Designing a nanobody against a bacterial four helix bundle protein

An aspartate on one helix of the target, a bacterial four helix bundle protein, meets the starting nanobody's CDR2 loop through backbone hydrogen bonds. The surrounding site mixes leucines with charged and polar side chains.

Target sequence: MRDHRNLRAFQLADALVIDLYRATKSFPRDEMFGLTSQLRRAVVSIASNIVEGCARESQPDFVRFLDMAFSSAREVEYQLTVAARLEYLPTDLADSLNRQIVETSKVLYGLIRSLRKSTTD

Starting nanobody: QVQLVESGGGMVQPGGSLRLSCAASGFTVSDRLMSWVRRAPGKGPEWVSTIVGVFGSTNYADSVKGRFTISRDNAKNTLYLQMNSLKPEDTALYYCAAEDLSGDESHWGQGTQVTVSS

Computed backbone of the complex, before any changes:
């Protein structure tokens, strides 16, 4: 059983959850059950899947949950582009959040690839 | 080109305090996952603390939680570690580290020595 708090992927995802909840507070009220809700759900899913994967005993199960976290990270990346194109976010904040989600995706992908290479032989 | 320079180390008695600094150049500290890592004599690297994100989310190793505080000053592009209630087991070379956006490279300073002894 792994301590998720020691993973850089978790530290990045956890920070992003907080950042996106704060950033989406300024979204139009019409989006409360639209883009705001979807973005918040997707970003929480990144962190939650990492936590659940760390609680698993087997490495294949761990990787499976990390794959789901990576998929959710790609979803957040897309949804942030929509928010930026709709001008729901100041440009500097949108750029900073995009850099954070891209970094989260890359760290997750690197971890997944490292774990797969250690099990293929 | 990325450069990290640690300072503020020294010798202190148990129970004392030190404040470490890490001056960064070649990137913006708020754009990266920034960490403190320490290496005690004869041991491998041990993660100490991380700060990341627009609003500066922090994480700590259990061995330092409640005693150490990581922070950053974006205007000075500098990372800090406030170390209180120091113990002999905190004796180590302390490094500042930054994760690259590519995820493939970590950048480290040369470290600053902290020695806690009676």
């Amino acid at each position: 059983m792994r301590d998720h708090r020691n993973l850089r992927a978790f530290q990045l995802a956890d920070a992003l959850v907080i950042d996106l909840y704060r950033a989406t507070k300024s979204f139009p009220r019409d989006e409360m059950f639209g883009l705001t809700s979807q973005l918040r759900r997707a970003v929480v899913s990144i962190a939650s899947n990492i936590v659940e994967g760390c609680a698993r005993e087997s490495q294949p199960d761990f990787v499976r949950f990390l794959d789901m976290a990576f998929s959710s990270a790609r979803e957040v990346e897309y949804q942030l582009t929509v928010a930026a194109r709709l001008e729901y976010l100041p440009t500097d904040l949108a750029d900073s959040l995009n850099r954070q989600i891209v970094e989260t995706s890359k760290v997750l992908y690197g971890l997944i690839r490292s774990l797969r290479k250690s099990t293929t032989d | 080109q990325v450069q990290l320079v640690e300072s503020g180390g020294g010798m202190v008695q148990p129970g004392g305090s030190l404040r470490l600094s890490c001056a960064a150049s070649g990137f913006t500290v708020s754009d990266r996952l920034m960490s403190w890592v320490r290496r005690a004599p004869g041991k491998g690297p041990e993660w100490v603390s991380t700060i990341v994100g627009v609003f500066g989310s922090t994480n700590y190793a259990d061995s330092v939680k409640g005693r150490f505080t990581i922070s950053r000053d974006n205007a000075k592009n500098t990372l800090y570690l406030q170390m209180n209630s120091l113990k002999p087991e905190d004796t180590a070379l302390y490094y500042c580290a930054a994760e690259d956006l590519s995820g493939d490279e970590s950048h480290w300073g040369q470290g600053t020595q902290v020695t806690v002894s009676s």

Every structure and effect described here comes from a computed model of the interface, not from measurement. Residues are numbered sequentially along each chain, not by an antibody scheme. All changes are in the binder, and each mutant is made from and compared with the incumbent, the best design so far.

1. Q: What do V52I in CDR2 and S102T in CDR3 do? A: The mutant ranks worse. Binder Val52 only grazes target Gln11, Leu12 and Ala15, as Ser102 does target Lys106. The mutant has no reliable modelled position, and such light contacts do not explain the loss.

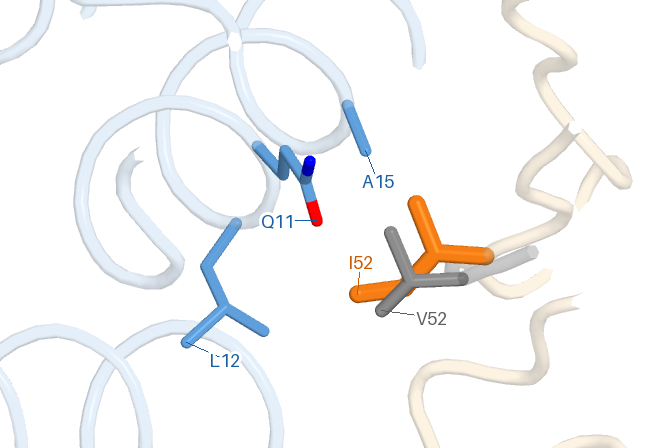
V52I beside target Gln11, Leu12 and Ala15, with the old side chain gray, the new one orange and target residues blue. Here and below, any dashes link polar atoms that lie close in one sampled model; the description keeps to bonds found in a majority of the models.

2. Q: How does L33D in CDR1 fare with G53I in CDR2? A: Predicted affinity decreases sharply. Binder Leu33 rests against target Arg8 and Leu12, while Gly53 skims target Ala15, Asp19 and Gln100. The mutant cannot be placed confidently. A charge beside the target's leucine, added bulk at the glycine, or both could be responsible.

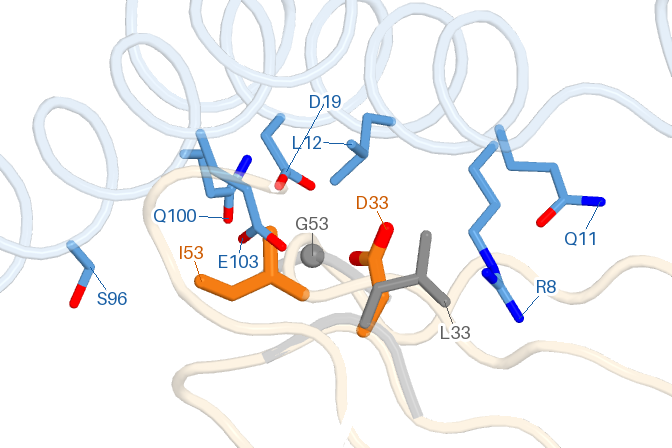
G53I and L33D, laid onto the earlier pose, with target residues including Arg8, Leu12, Asp19 and Gln100.

3. Q: What follows from L101N in CDR3? A: It is predicted to be tolerated, ranking about the same, and the incumbent stays. Binder Leu101 lies against target Arg99 and Glu103, whereas asparagine makes a backbone hydrogen bond with target Lys106. Binder Phe55 also loses its backbone bond to target Asp19, so gains and losses may cancel.

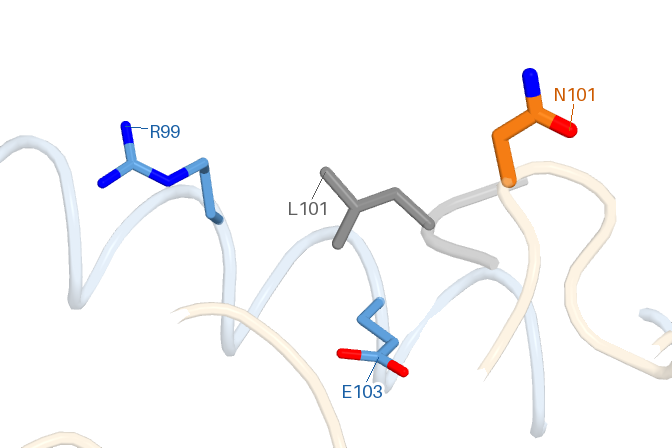
L101N with target Arg99 and Glu103.

4. Q: What happens when CDR2 takes T50D, G53K and N59V? A: The calculation strongly disfavors the set. Binder Thr50 hydrogen-bonds to target Gln11, and Asn59 touches the same residue. The mutant alters both and puts a long, charged side chain at position 53. No dependable structure emerges to separate these effects.

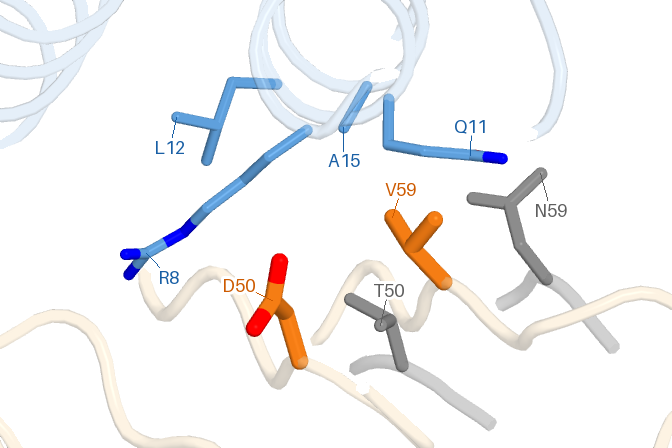
N59V and T50D with target Arg8, Gln11, Leu12 and Ala15.

5. Q: What about V54P in CDR2 with D104R in CDR3? A: This mutant is predicted to bind more weakly. Binder Val54 makes a backbone hydrogen bond with target Asp19 and touches target Leu93, while Asp104 has no lasting contact. Proline lacks a backbone NH and might break that bond, though the mutant's placement is uncertain and the arginine may contribute.

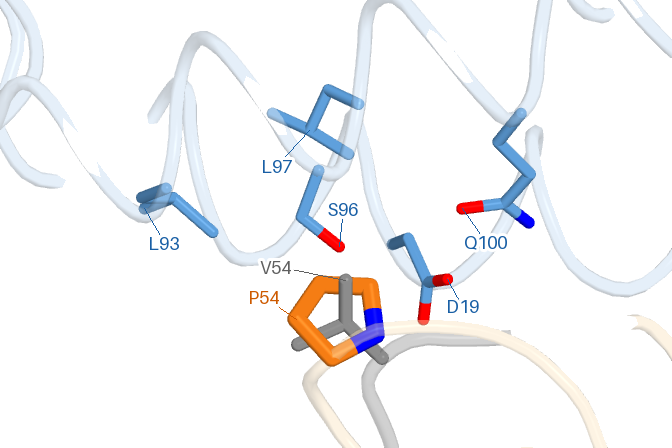
V54P with target Asp19, Leu93, Ser96, Leu97 and Gln100.

6. Q: Where do R32K in CDR1 and V54S leave the design? A: It ranks worse. Binder Arg32 has no consistent partner on the target. Serine would offer target Leu93 less nonpolar surface than valine does, a possible cause, but there is no trustworthy pose and neither change is isolated.

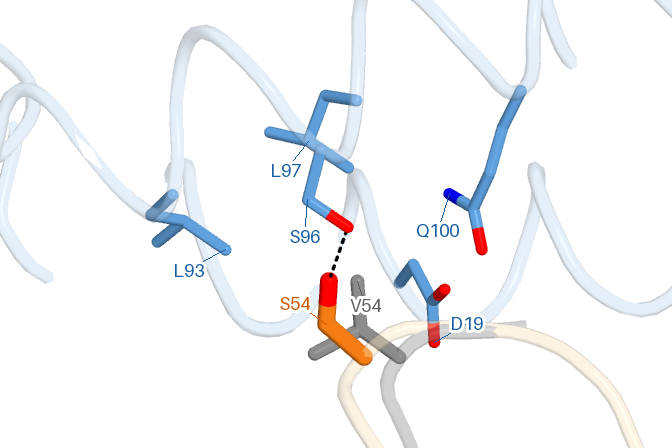
V54S with target Asp19, Leu93, Ser96, Leu97 and Gln100.

7. Q: What comes of L33F with V54Y? A: The mutant is predicted to bind more tightly and becomes the incumbent. Binder Phe33 adds target Gln11 to the leucine's contacts with Arg8 and Leu12. Tyr54 keeps the backbone bond to target Asp19, hydrogen-bonds to Asp92, and lies along Asp92, Leu93 and Ser96. The pose shifts, bringing binder Phe55 against target Ala23 and Leu93, while binder Thr50 and Asn59 leave target Gln11. The rings plausibly cover more of the helical surface.

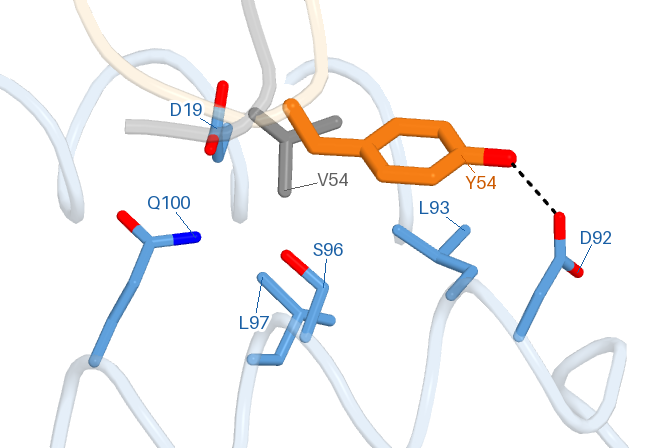
V54Y with target residues including Asp19, Asp92, Leu93 and Ser96.

8. Q: What does Y54V do by itself? A: Predicted affinity decreases greatly. Valine cannot supply the tyrosine's side-chain hydrogen bond to target Asp92 or its broad surface, and the binder has no reliable placement. Tyr54 therefore matters in this setting, and Phe33 alone does not reproduce the previous gain.

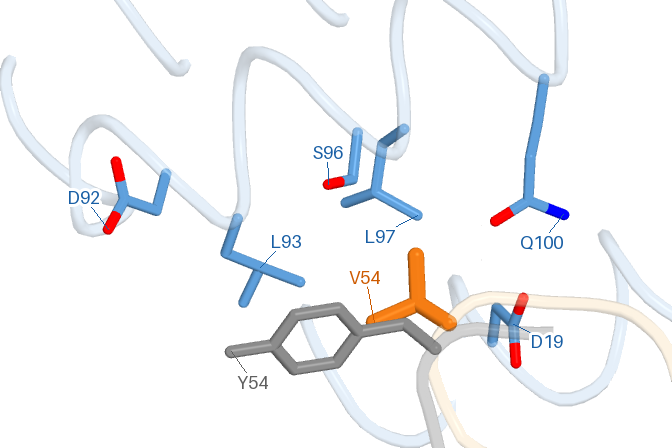
Y54V with target residues including Asp19, Asp92, Leu93 and Ser96.

9. Q: How does D100T in CDR3 fare? A: The calculation favors it, and it is carried forward. Binder Asp100 has a backbone hydrogen bond with target Arg8, whereas threonine only brushes that residue. The contacts do not explain the gain.

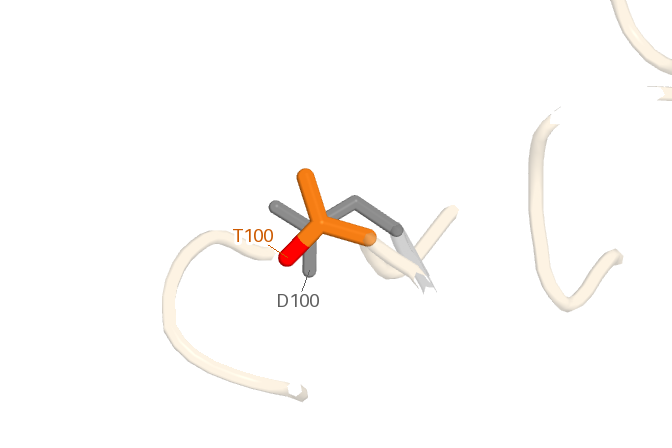
D100T, with no target residue close enough to be drawn.

10. Q: What does L101N do in this incumbent? A: It is predicted to be severely damaging. Binder Leu101 now sits against target Leu12, Gln100 and Glu103, and the asparagine mutant cannot be positioned with confidence. The same change is neutral in mutant 3, so the shifted pose may depend more on the leucine's packing.

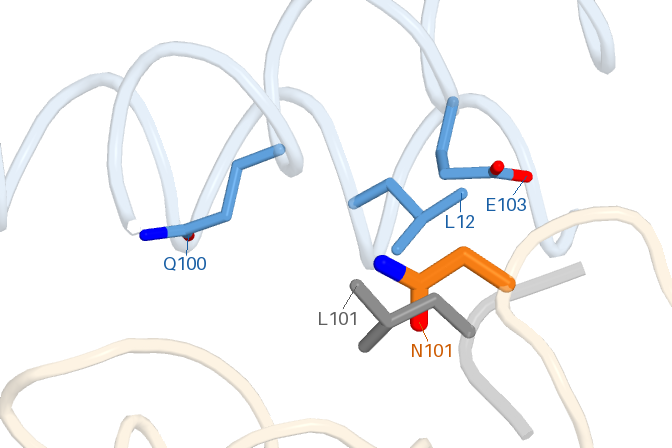
L101N with target Leu12, Gln100 and Glu103.

11. Q: What is the effect of F55M in CDR2? A: The mutant ranks far worse. Binder Phe55 has a backbone hydrogen bond with target Asp19 and nestles against Asp19, Arg22, Ala23 and Leu93. Methionine is also nonpolar but yields no convincing pose, suggesting that the ring's flat, rigid shape matters.

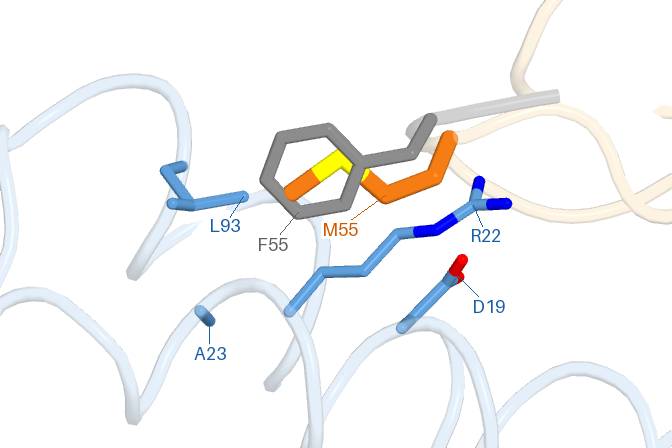
F55M with target Asp19, Arg22, Ala23 and Leu93.

12. Q: What happens with S30T and R32K in CDR1, plus Y54V? A: Binding is predicted to be much weaker. Binder positions 30 and 32 have no steady contacts beforehand, and afterward only Thr30 grazes target Gln100. Val54 keeps target Asp19 and Leu93 as partners but loses Asp92 and Ser96. Given mutant 8, losing the tyrosine is the likeliest cause.

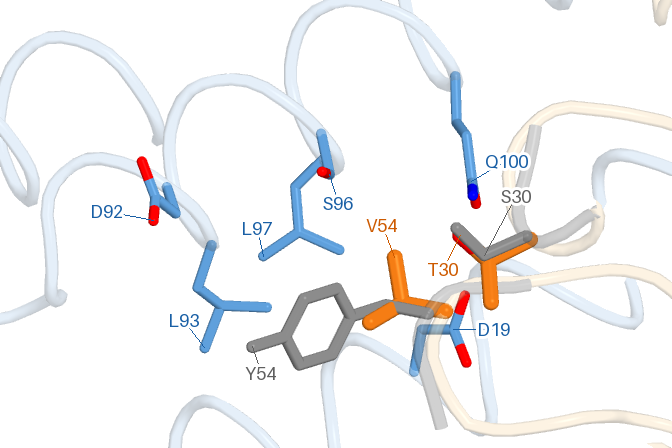
Y54V and S30T with target residues including Asp19, Asp92, Leu93 and Gln100.

13. Q: How does F33L fare alongside Y54P? A: The pair is strongly disfavored by the calculation. The binder loses one ring from target Arg8, Gln11 and Leu12, and another from target Asp92, Leu93 and Ser96. Proline may also disrupt the backbone bond to target Asp19, although the model is too uncertain to show this.

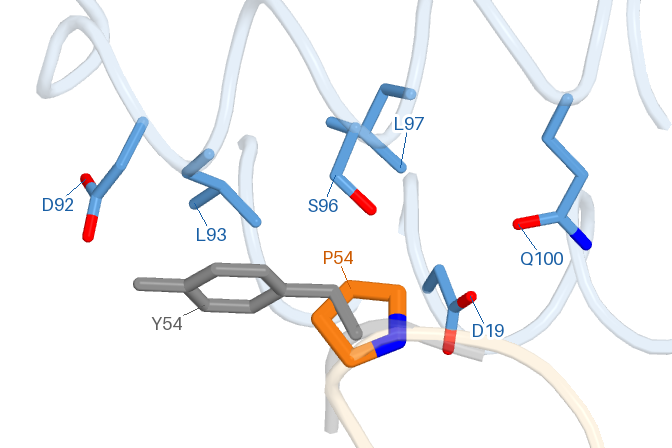
Y54P with target residues including Asp19, Asp92, Leu93 and Ser96.

14. Q: What follows from Y54K? A: Predicted affinity decreases steeply. Lysine could in principle pair with target Asp19 or Asp92, both partners of the tyrosine, but no well-defined complex results. An opposite charge on a flexible chain seems a poor substitute for the ring's packing and hydrogen bonding.

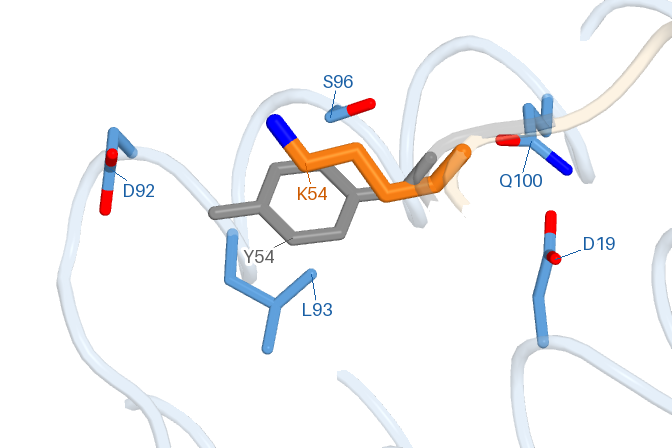
Y54K with target Asp19, Asp92, Leu93, Ser96 and Gln100.

15. Q: What does G53I do alone? A: It ranks far worse. Binder Gly53 makes only glancing contact with target Asp19 and Gln100, yet isoleucine leaves the binder without a credible placement. Mutants 2 and 4 also replace this glycine and rank far worse, so the loop may lack room for a side chain or need glycine's backbone freedom.

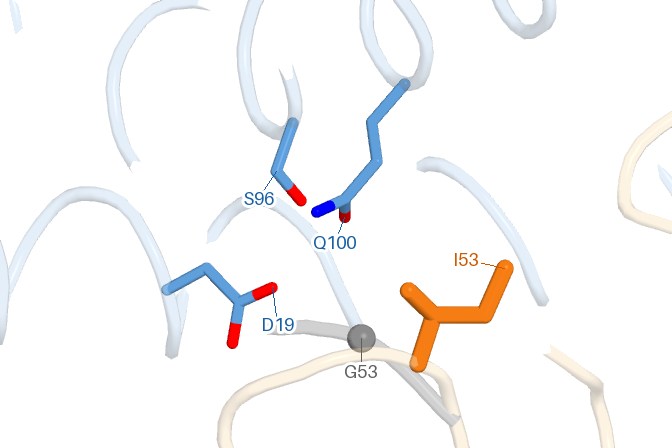
G53I with target Asp19, Ser96 and Gln100.

16. Q: What about Y54V, L101N and S102G? A: The combination is predicted to be advantageous and becomes the incumbent. Binder Asn101 gives up the leucine's packing for a hydrogen bond to target Lys106 and a backbone bond with Glu103. Gly102 also makes a backbone bond with target Glu103, which serine only skims. Val54 loses target Asp92, keeps Asp19, Leu93 and Ser96, and adds a backbone bond with Gln100. Binder Thr50 and Asn59 return to target Gln11. Y54V and L101N are each very damaging alone in mutants 8 and 10, so glycine may let CDR3 settle into an arrangement that suits them, though S102G is never tested by itself.

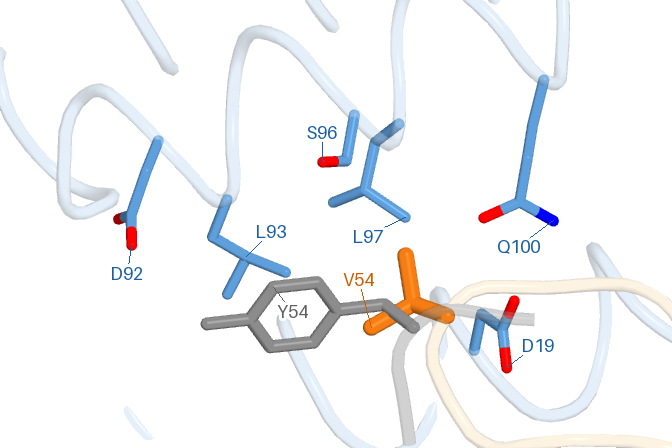
Y54V with target residues including Asp19, Leu93, Ser96 and Gln100.

17. Q: What comes of V54L with N101F? A: The mutant is predicted to bind far more weakly. Binder Leu54 touches target Asp19, Ser96, Leu97 and Gln100 but loses the backbone bond with Gln100. Phe101 packs against target Leu12, Gln100 and Glu103 in place of the bonds to Glu103 and Lys106. Binder Thr50 also loses its bond to target Gln11. The added packing apparently cannot repay the lost hydrogen bonds.

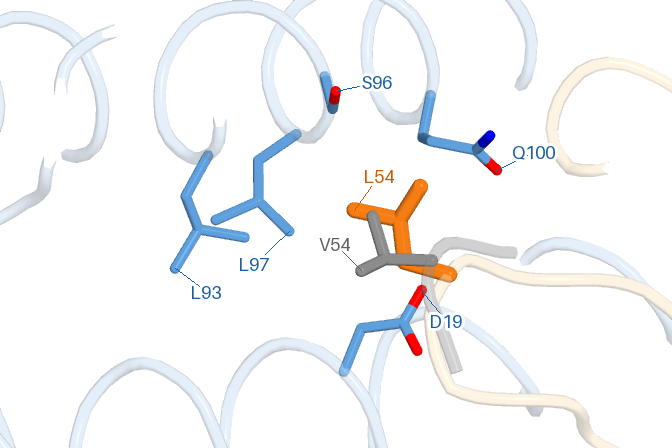
V54L with target Asp19, Leu93, Ser96, Leu97 and Gln100.

18. Q: How does N101F fare alone? A: It ranks worse. The ring lies against target Leu12 and Glu103, but the asparagine's bonds to target Glu103 and Lys106 vanish, and binder Thr50 and Asn59 again leave target Gln11. Polar contacts seem to suit this version of CDR3. The larger drop in mutant 17 suggests that V54L adds its own cost there.

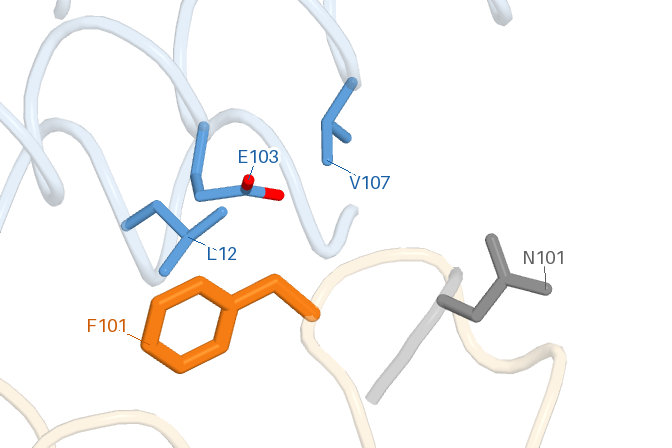
N101F with target Leu12, Glu103 and Val107, the old binder laid onto the new pose.

19. Q: What do V54Y and N59L do in CDR2? A: The calculation strongly disfavors them. Binder Tyr54 regains its hydrogen bond to target Asp92, and Leu59 touches target Gln11 as asparagine does. However, binder Thr50 loses its bond to target Gln11, Phe55 loses its backbone bond to target Asp19, and framework Asp62 approaches the like-charged target Asp3. These shifts may outweigh the gain, but neither change can be blamed alone.

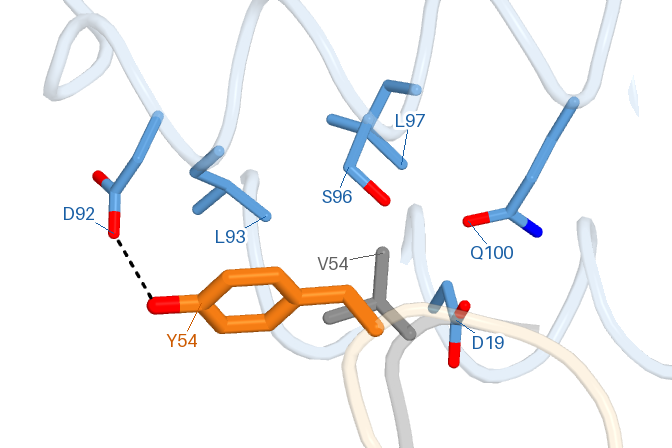
V54Y with target residues including Asp19, Asp92, Leu93 and Gln100.

The best design overall is mutant 16, which differs from the start by L33F, D100T, L101N and S102G. It ranks far better than the starting nanobody, and its predicted interface is moderately confident.

Final sequence: QVQLVESGGGMVQPGGSLRLSCAASGFTVSDRFMSWVRRAPGKGPEWVSTIVGVFGSTNYADSVKGRFTISRDNAKNTLYLQMNSLKPEDTALYYCAAETNGGDESHWGQGTQVTVSS

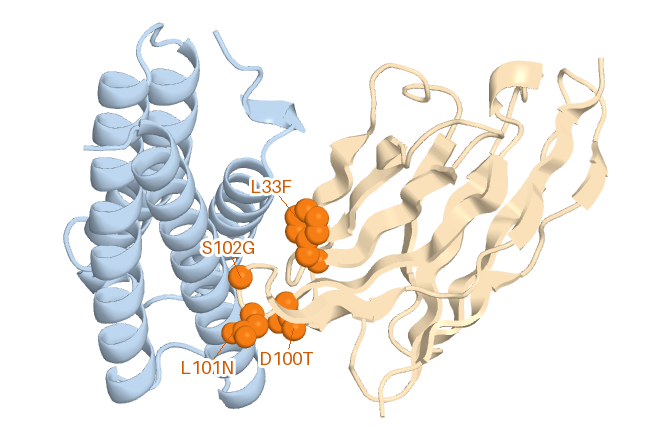
The final complex, with the target pale blue, the binder pale orange and side chains that differ from the start as orange spheres.

On this target, the predictions favor a CDR2 held to target Asp19 by backbone hydrogen bonds, with glycine at binder position 53 and phenylalanine at 55. They also favor binder Phe33 over target Arg8, Gln11 and Leu12, though its benefit is never isolated, and threonine rather than aspartate at binder position 100. In the final model, binder Thr50 and Asn59 meet target Gln11, while binder Asp31 and Glu99 form salt bridges with target Arg99 and Arg8, respectively.

The favored residues at binder positions 54, 101 and 102 appear to depend on one another. Tyr54 suits a CDR3 that packs through Leu101. The better-ranked arrangement combines compact Val54 with Asn101 and Gly102, in a CDR3 that hydrogen-bonds to target Glu103 and Lys106. The predictions argue against bulk at binder position 53, proline or lysine at 54, methionine at 55, and exchanging those CDR3 hydrogen bonds for a phenylalanine's packing.